A tryptophan on a helix, with a phenylalanine about one turn further along, marked out the site we are looking at today. Our target was a putative bacterial AMP-binding enzyme, possibly just one domain of it.

Target sequence: MQQRRGDLAVMHPDGYIEVRDRMKDIIITNGENVSSIEVEQCLYRHEAVLECAVIAVPHAKRGEVPKAFVTLKENAQVTEQELIQFCRHQIAAFKCPTTIEFTTLPKTSTGKIQKYLLREKEWIGFEKRIYGG

Starting binder: QEEEIARRILEIMLQYARLQLAARGFSPEEIESSPEARELIAEMERAFRRLRERGRLNAAQALDEARFAYLQFMFQRAQ

The predicted pose of the binder on its target:
């Protein structure tokens, strides 16, 4: 079996089925596959983080890159750079978020985080930038 | 109005493909002419047609389909 780059090819001998099941969780940065779940798990280890969501956002040179959206616990304080450095001590540098936005996260009436709304917002801006519109 | 939206959705998917090819080091000329790039563009057009036939033309679903088509394209080429 020919090994492809990234966790996706190595972790998935039947490849195709696993890729379909996890495509929303995959970030393709500079030709490498990054699990948004792995990055989220890393961020959740930080004591300041109440909730987070990690998505792919467009990047002119790397295709797409991880961006984290983080809600901090009440009275917690941490900077974007501190959280990025926290992740760098735990996972490979190319997997770490390039940016972190501190915000409340969009949720359903049942409390589930709606990552598709974050993706839609970030990628609609990409379309307008590309077409000049 | 639906045709304009459809055209813009297809362009998003094609620009996603071009962005990923550039990130892999393809030059603008290679993106326009190489057999690999043309095959990826054709896969994006097929993915767009399937998405359009289902009546689900929005940017988030189009990007999900483009990402899946690209991952599958890369997986097939690694075989």
């Amino acid at each position: 079996m020919q090994q492809r780059r990234g966790d996706l090819a190595v972790m998935h001998p039947d490849g195709y089925i696993e890729v379909r099941d996890r495509m929303k969780d995959i970030i393709i940065t500079n030709g490498e596959n990054v699990s948004s779940i792995e990055v989220e798990q890393c961020l959740y280890r930080h004591e300041a983080v109440l909730e987070c969501a990690v998505i792919a956002v467009p990047h002119a040179k790397r295709g797409e890159v991880p961006k984290a959206f983080v809600t901090l616990k009440e009275n917690a304080q941490v900077t974007e750079q501190e959280l990025i450095q926290f992740c760098r001590h735990q996972i490979a540098a190319f997997k770490c978020p390039t940016t972190i936005e501190f915000t409340t996260l969009p949720k359903t009436s049942t409390g589930k985080i709606q990552k598709y709304l974050l993706r839609e917002k970030e990628w609609i801006g990409f379309e307008k930038r590309i077409y000049g519109g | 109005q639906e045709e304009e939206i459809a055209r813009r959705i297809l362009e998003i998917m094609l620009q996603y493909a071009r962005l990923q090819l550039a990130a892999r080091g393809f030059s603008p000329e290679e993106i326009e002419s190489s057999p690999e790039a043309r095959e990826l563009i054709a896969e994006m057009e097929r993915a767009f047609r399937r998405l359009r036939e289902r009546g689900r033309l929005n940017a988030a679903q189009a990007l999900d389909e483009a990402r899946f088509a690209y991952l599958q394209f890369m997986f097939q080429r690694a075989q």

That tryptophan was the target's Trp123, and the phenylalanine was Phe126. Our 79-residue minibinder met them mainly through its first and fourth helices. Everything I say about binding, structures and outcomes alike, comes from computational prediction rather than measurement. A script chose mutations in the binder, and each mutant was compared with the baseline, the best design up to then.

## Mutant 1

We began on the fourth helix, with Arg67Ala/Phe68Leu/Gln72Lys. Arg67 had a salt bridge to the target's Glu64 and a hydrogen bond to its Ile26 backbone. Phe68 lay against the target's Tyr16, Val19, Arg20 and Met23, and Gln72 hydrogen-bonded to that same tyrosine.

The predicted effect was negative, and the binder could not be placed reliably. Losing the arginine's polar anchoring was one plausible cause.

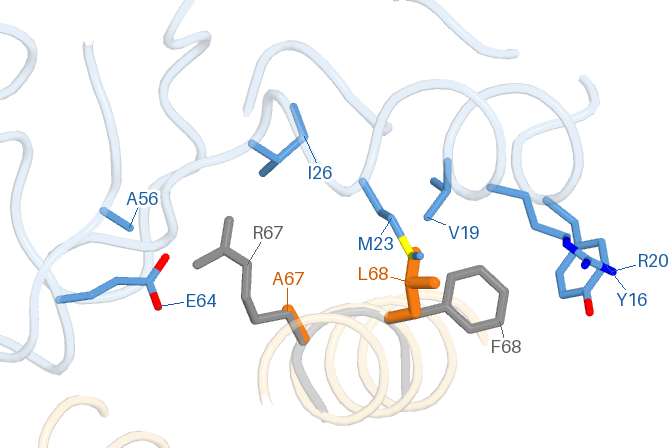
Arg67Ala/Phe68Leu laid onto the baseline pose, with old side chains gray, new ones orange, and target residues such as Met23, Ile26 and Glu64 blue. In every panel, a dashed line is a polar contact in that particular model; some don't hold up in repeat predictions, and the text doesn't count them.

## Mutant 2

Asp64Asn changed a fourth-helix residue that only grazed the target's Met23 and Arg119.

Predicted binding was weaker, with no dependable pose. Such faint contacts hardly explained that, though the negative charge may have suited the basic target residues nearby.

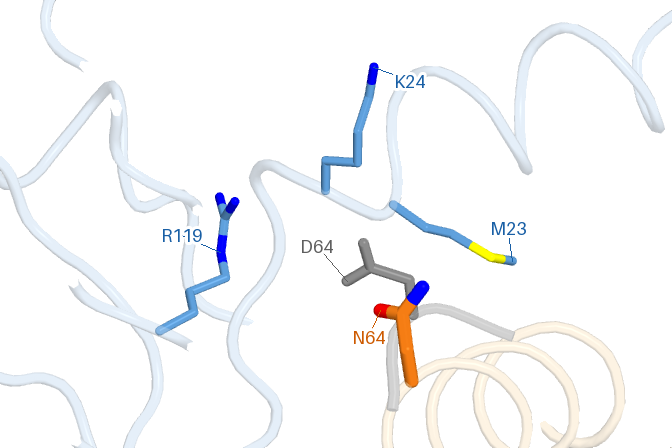
Asp64Asn beside the target's Met23, Lys24 and Arg119.

## Mutant 3

Gln15Met/Leu19Gly/Asp64Met/Arg67Pro involved both helices. On the first, Gln15 touched the target's Phe126, Ile130 and Tyr131, and Leu19 its Ala60, Gly63 and Phe126. On the fourth, Asp64 and Arg67 sat as before.

The combination was predicted to be harmful, and its placement was uncertain. Glycine and proline both tend to destabilize helices, so the fold may have suffered along with the contacts.

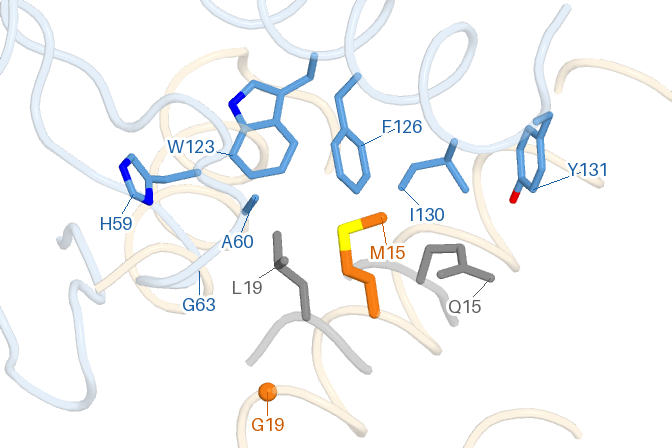
Leu19Gly and Gln15Met on the baseline pose, near the target's Gly63, Phe126 and Tyr131.

## Mutant 4

In Glu11Met, the original first-helix residue rested against the target's Tyr131 and shared a backbone hydrogen bond with it.

This was predicted to be harmless but no improvement, so the baseline stayed. Methionine kept the tyrosine contact without the hydrogen bond, suggesting that the bond contributed little.

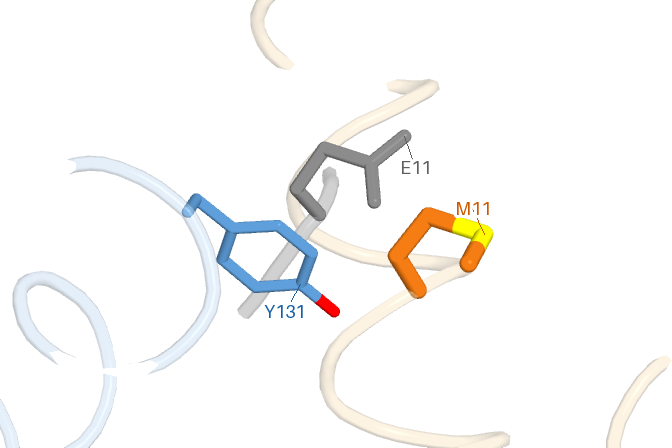
Glu11Met next to the target's Tyr131.

## Mutant 5

Leu63Ile swapped isomers on the fourth helix, where leucine leaned on the target's Trp123.

The modelled interaction got stronger, and this became the baseline. Isoleucine reached the target's Phe126 as well as Trp123. Branching closer to the backbone probably gave it a better fit against these aromatic rings.

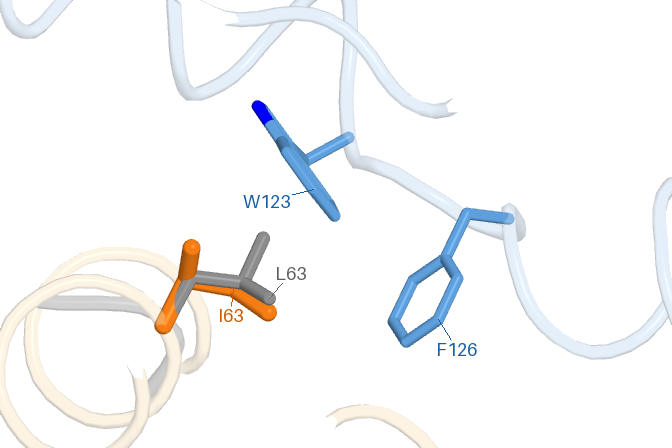
Leu63Ile with the target's Trp123 and Phe126.

## Mutant 6

Next came Leu19Met/Ala59Val/Ala60Asp. Leu19 now touched the target's Gly63 and Phe126, with a backbone hydrogen bond to Tyr131. On the fourth helix, Ala59 had no consistent partner and Ala60 met the target's Glu120.

Predicted binding was much stronger, and all three mutations were carried forward. Met19 spread across the target's Pro58, Gly63, Trp123, Phe126 and Tyr131, while Val59 brushed Trp123. Asp60 lay against the target's Tyr116 and formed a salt bridge with Arg119, and the binder's Arg67 gained contact with the target's Ile28. Wider nonpolar coverage and the new charge pair could each have helped.

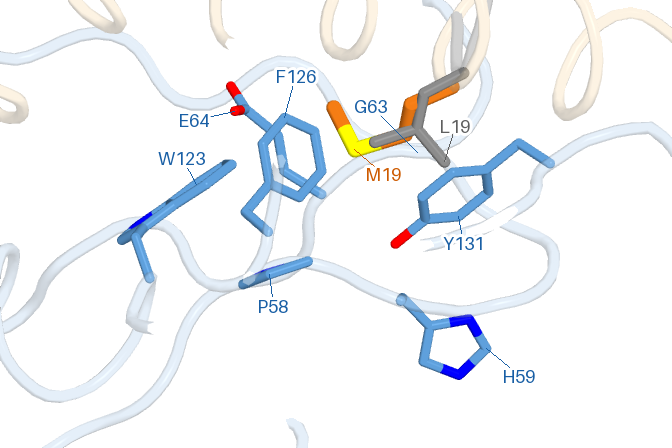
Leu19Met among the target's Pro58, Gly63, Trp123, Phe126 and Tyr131.

## Mutant 7

In Glu11Lys/Gln20Glu/Arg67Ala/Tyr70Thr, the outgoing Glu11 skimmed the target's Glu127. Gln20, Arg67 and Tyr70 all gathered around its Ile28, with the arginine also holding Ile26 and Glu64.

This was predicted to be very damaging, and no trustworthy pose emerged. The shorter side chains probably uncovered Ile28, besides giving up the salt bridge.

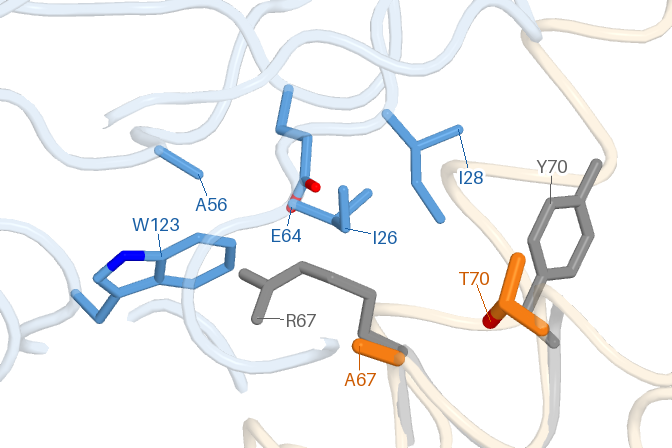
Arg67Ala/Tyr70Thr on the baseline pose, near the target's Ile26, Ile28 and Glu64.

## Mutant 8

Then we had Gln15His/Gln20Met/Asp60Pro/Phe75Leu. Gln15 lay along the target's Phe126 and Glu127 and hydrogen-bonded to its Arg129 backbone. Gln20 touched the target's Ile28, Asp60 its Tyr116 and Arg119, and Phe75 nothing consistently.

The predicted effect was strongly negative. His15 bonded to the target's Phe126 backbone instead, Met20 added its Gly63 and Glu64, and Leu75 grazed its Leu8. Pro60 met only the target's Glu120, and Arg67 left the target's Ile28. Those losses may have outweighed the new contacts.

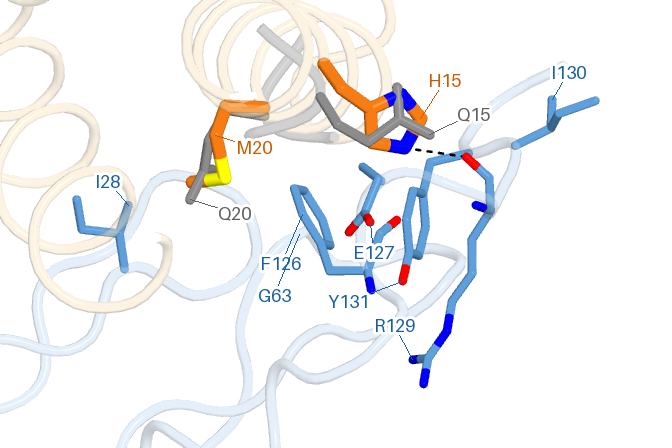
Gln15His/Gln20Met with the target's Ile28, Gly63, Phe126 and Arg129.

## Mutant 9

Tyr16His/Phe68Gly/Tyr70Thr/Phe75Leu replaced four aromatics. The binder's Tyr16 hydrogen-bonded to the target's Glu64 and touched its Trp123 and Phe126. Phe68 covered the target's Arg20 and Met23, Tyr70 covered its Ile28, and Phe75 had no regular partner.

The modelled interaction got far weaker, leaving the pose unresolved. Presumably too much buried surface had gone at once.

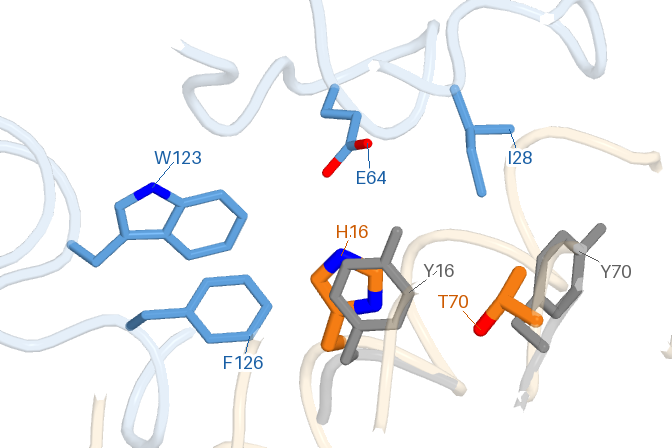
Tyr16His and Tyr70Thr on the baseline pose, by the target's Ile28, Glu64 and Trp123.

## Mutant 10

With Arg8Gln/Arg67Ser/Phe68Val, the first arginine had been paired with the target's Glu127 and the second with its Glu64. Phe68 sat over the target's Arg20 and Met23.

These mutations were predicted to be very harmful, and the binder found no convincing position. Removing both salt bridges seemed a likely reason, though the smaller valine could have contributed.

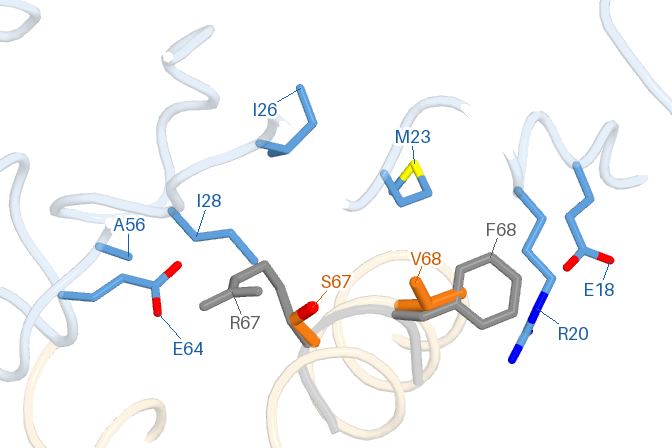
Arg67Ser/Phe68Val on the baseline pose, facing the target's Arg20, Met23 and Glu64.

## Mutant 11

Phe68Ile changed only that ring over the target's Arg20 and Met23.

It was predicted to be tolerated, with no gain, and was not adopted here. Isoleucine kept both contacts, so the position apparently did not require an aromatic ring.

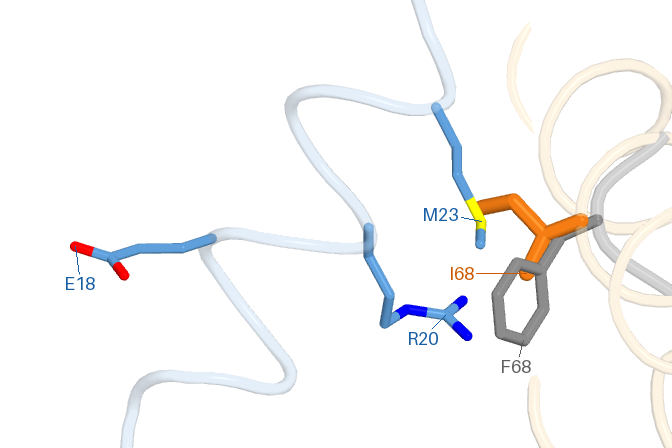
Phe68Ile near the target's Glu18, Arg20 and Met23.

## Mutant 12

Asp60Asn neutralized the residue that touched the target's Tyr116 and formed a salt bridge with its Arg119.

The predicted effect was neutral, and the baseline kept aspartate. Asparagine still contacted both residues and hydrogen-bonded to the Tyr116 backbone. That bond may have compensated, or the charge may have mattered little.

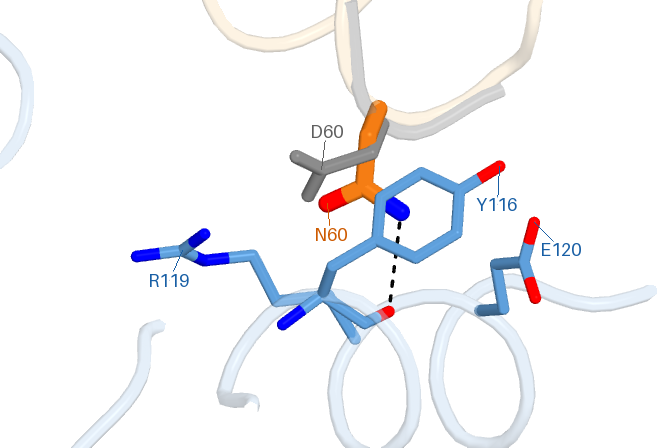
Asp60Asn with the target's Tyr116, Arg119 and Glu120.

## Mutant 13

Consider Met19Leu/Gln20Phe/Ile63Pro/Tyr70Phe. Met19 and Ile63 shared the target's Trp123 and Phe126, while Gln20 and Tyr70 flanked its Ile28.

Predicted binding was much weaker, without a credible pose. Proline within the fourth helix was my main suspect, since leucine had already served at 19, but a bulky ring at 20 might also have interfered.

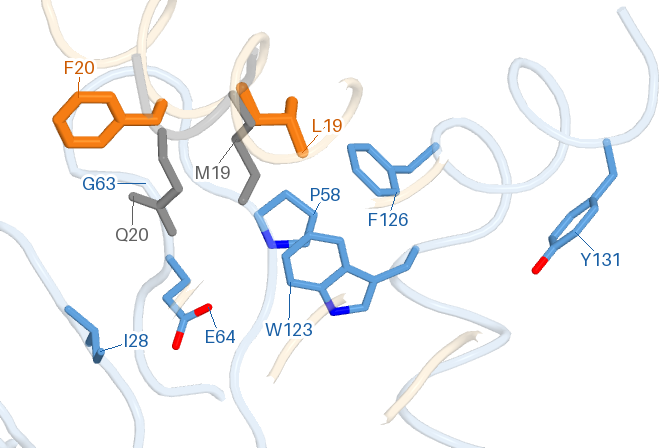
Met19Leu/Gln20Phe near the target's Ile28, Gly63 and Phe126.

## Mutant 14

In Gln15Gly/Asp60Pro/Phe75Ala/Gln76Arg, Gln15 had engaged the target's Phe126, Glu127 and Arg129, and Asp60 its Tyr116 and Arg119. Neither Phe75 nor Gln76 had a lasting contact.

The set was predicted to be severely damaging. The binder shifted, Gly15 only brushed the target's Tyr131, and Pro60 met its Glu120. Ala75 and Arg76 found no steady partners, and Arg67 lost the target's Ile28. Removing polar anchors from both helices probably let the binder slide.

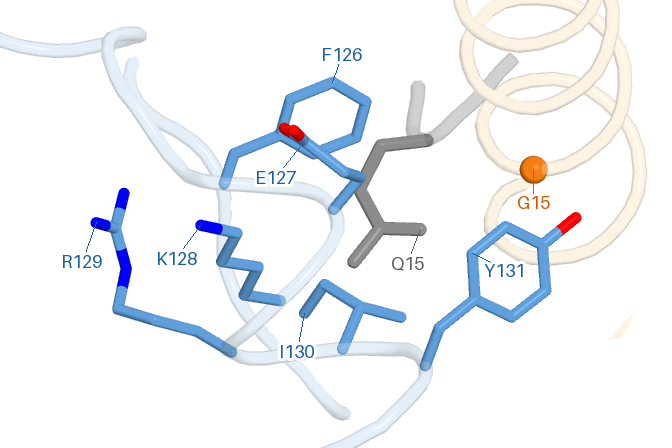
Gln15Gly beside the target's Phe126, Glu127 and Arg129.

## Mutant 15

Glu11Asp/Gln15Gly/Met19Tyr/Asp60Glu started from a Glu11 that lightly touched the target's Glu127. Gln15 and Asp60 held the partners just described, and Met19 lay between the target's Pro58 and its aromatic residues.

The modelled interaction got much weaker, and the pose moved. Tyr19 made extensive contacts, including a hydrogen bond to the target's Ala60 backbone, but Asp11, Gly15 and Glu60 made only faint ones. The larger ring may have displaced the binder, although the glycine had accompanied a shift before.

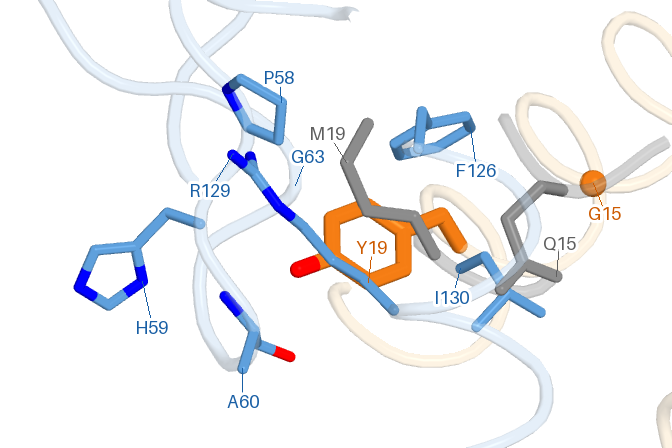
Met19Tyr and Gln15Gly with the target's His59, Ala60, Phe126 and Ile130.

## Mutant 16

Arg8Gln/Tyr16Arg/Met19Thr stayed on the first helix. Arg8 paired with the target's Glu127, the binder's Tyr16 bonded to the target's Glu64, and both Tyr16 and Met19 touched its Trp123 and Phe126.

Here the predicted effect was heavily negative, and no pose could be trusted. Charged arginine and small threonine were probably poor companions for those rings.

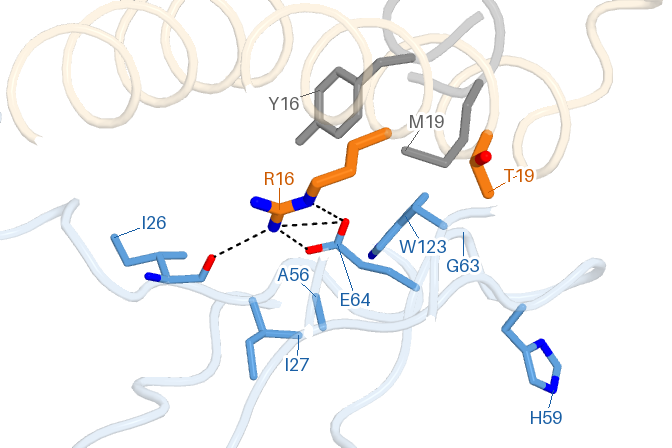
Tyr16Arg/Met19Thr near the target's Gly63, Glu64 and Trp123.

## Mutant 17

In Ile12Leu/Met19Leu/Arg24Gln/Phe68Ile, Ile12 had touched the target's Glu127, and Arg24, also on the first helix, had no stable contact. Met19 spanned the target's Pro58 and aromatic patch, and Phe68 covered its Arg20 and Met23.

Together they were predicted to be advantageous, giving a new baseline. Leu12 lightly met the target's Trp123, Phe126 and Glu127, and Gln24 its Asn30 and Gly31. Leu19 traded the target's Trp123 for its Ala60, while Ile68 kept the old partners. Val59 settled against the target's Trp123, and Ile63 lost its contact with Phe126. Subtle repacking may have helped, but the contacts singled out no cause.

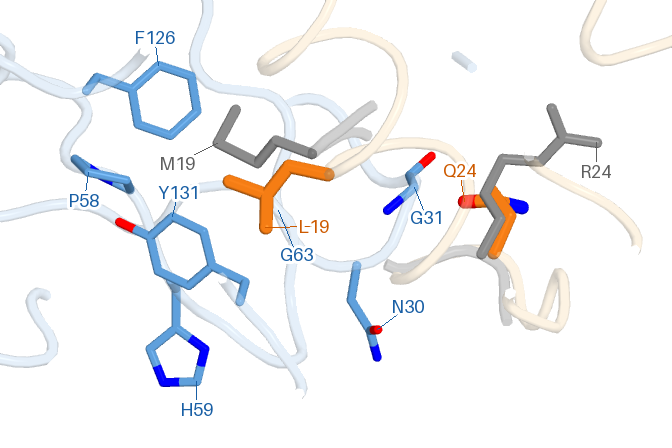
Met19Leu and Arg24Gln with the target's Asn30, Gly31, Pro58 and Phe126.

## Mutant 18

Ile63Phe/Arg67Asp/Phe75Ser altered the fourth helix. Ile63 rested on the target's Trp123, Arg67 touched its Ile28 and paired with its Glu64, and Phe75 had no steady partner.

Predicted binding was far weaker, with no reliable placement. Aspartate at 67 would likely repel the target's Glu64, and phenylalanine may have crowded the tryptophan.

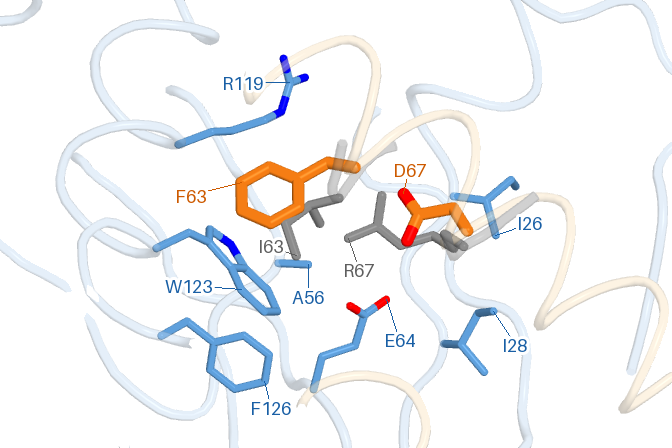
Arg67Asp and Ile63Phe on the baseline pose, by the target's Glu64, Trp123 and Phe126.

## What the predictions favored

The best design was mutant 17, with a confidently modelled interface and much stronger predicted binding than the start. It carried Ile12Leu/Arg24Gln/Ala59Val/Ala60Asp/Leu63Ile/Phe68Ile.

Final binder: QEEEIARRILELMLQYARLQLAAQGFSPEEIESSPEARELIAEMERAFRRLRERGRLNVDQAIDEARIAYLQFMFQRAQ

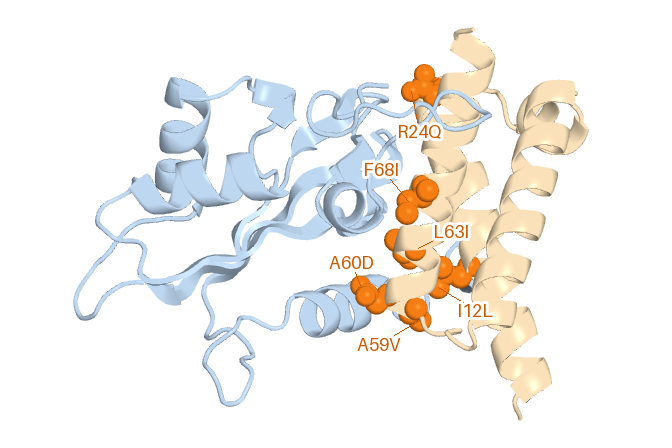
The final complex, with the target pale blue, the binder pale orange, and side chains differing from the start as orange spheres.

So what did this target want? The predictions favored nonpolar cover around its Trp123 and Phe126, supplied by the binder's Tyr16, leucine or methionine at 19, Val59 and Ile63. Only that isoleucine improved predicted binding as a lone mutation. The binder's Gln20, Tyr70 and Leu71 surrounded the target's Ile28, and either phenylalanine or isoleucine at 68 suited its Met23.

Among polar groups, the predictions favored the binder's Arg67 and Tyr16 facing the target's Glu64, Arg8 facing its Glu127, and Gln15 reaching its Arg129 backbone. Binder position 60 accepted aspartate or asparagine, whereas position 64 preferred aspartate.

They argued against glycine or proline in the contacting helices, shrinking several large side chains at once, and replacing Arg67. Those changes always came with others, so their individual costs remained uncertain, but every mutant that gave up that arginine also lost a reliable predicted pose.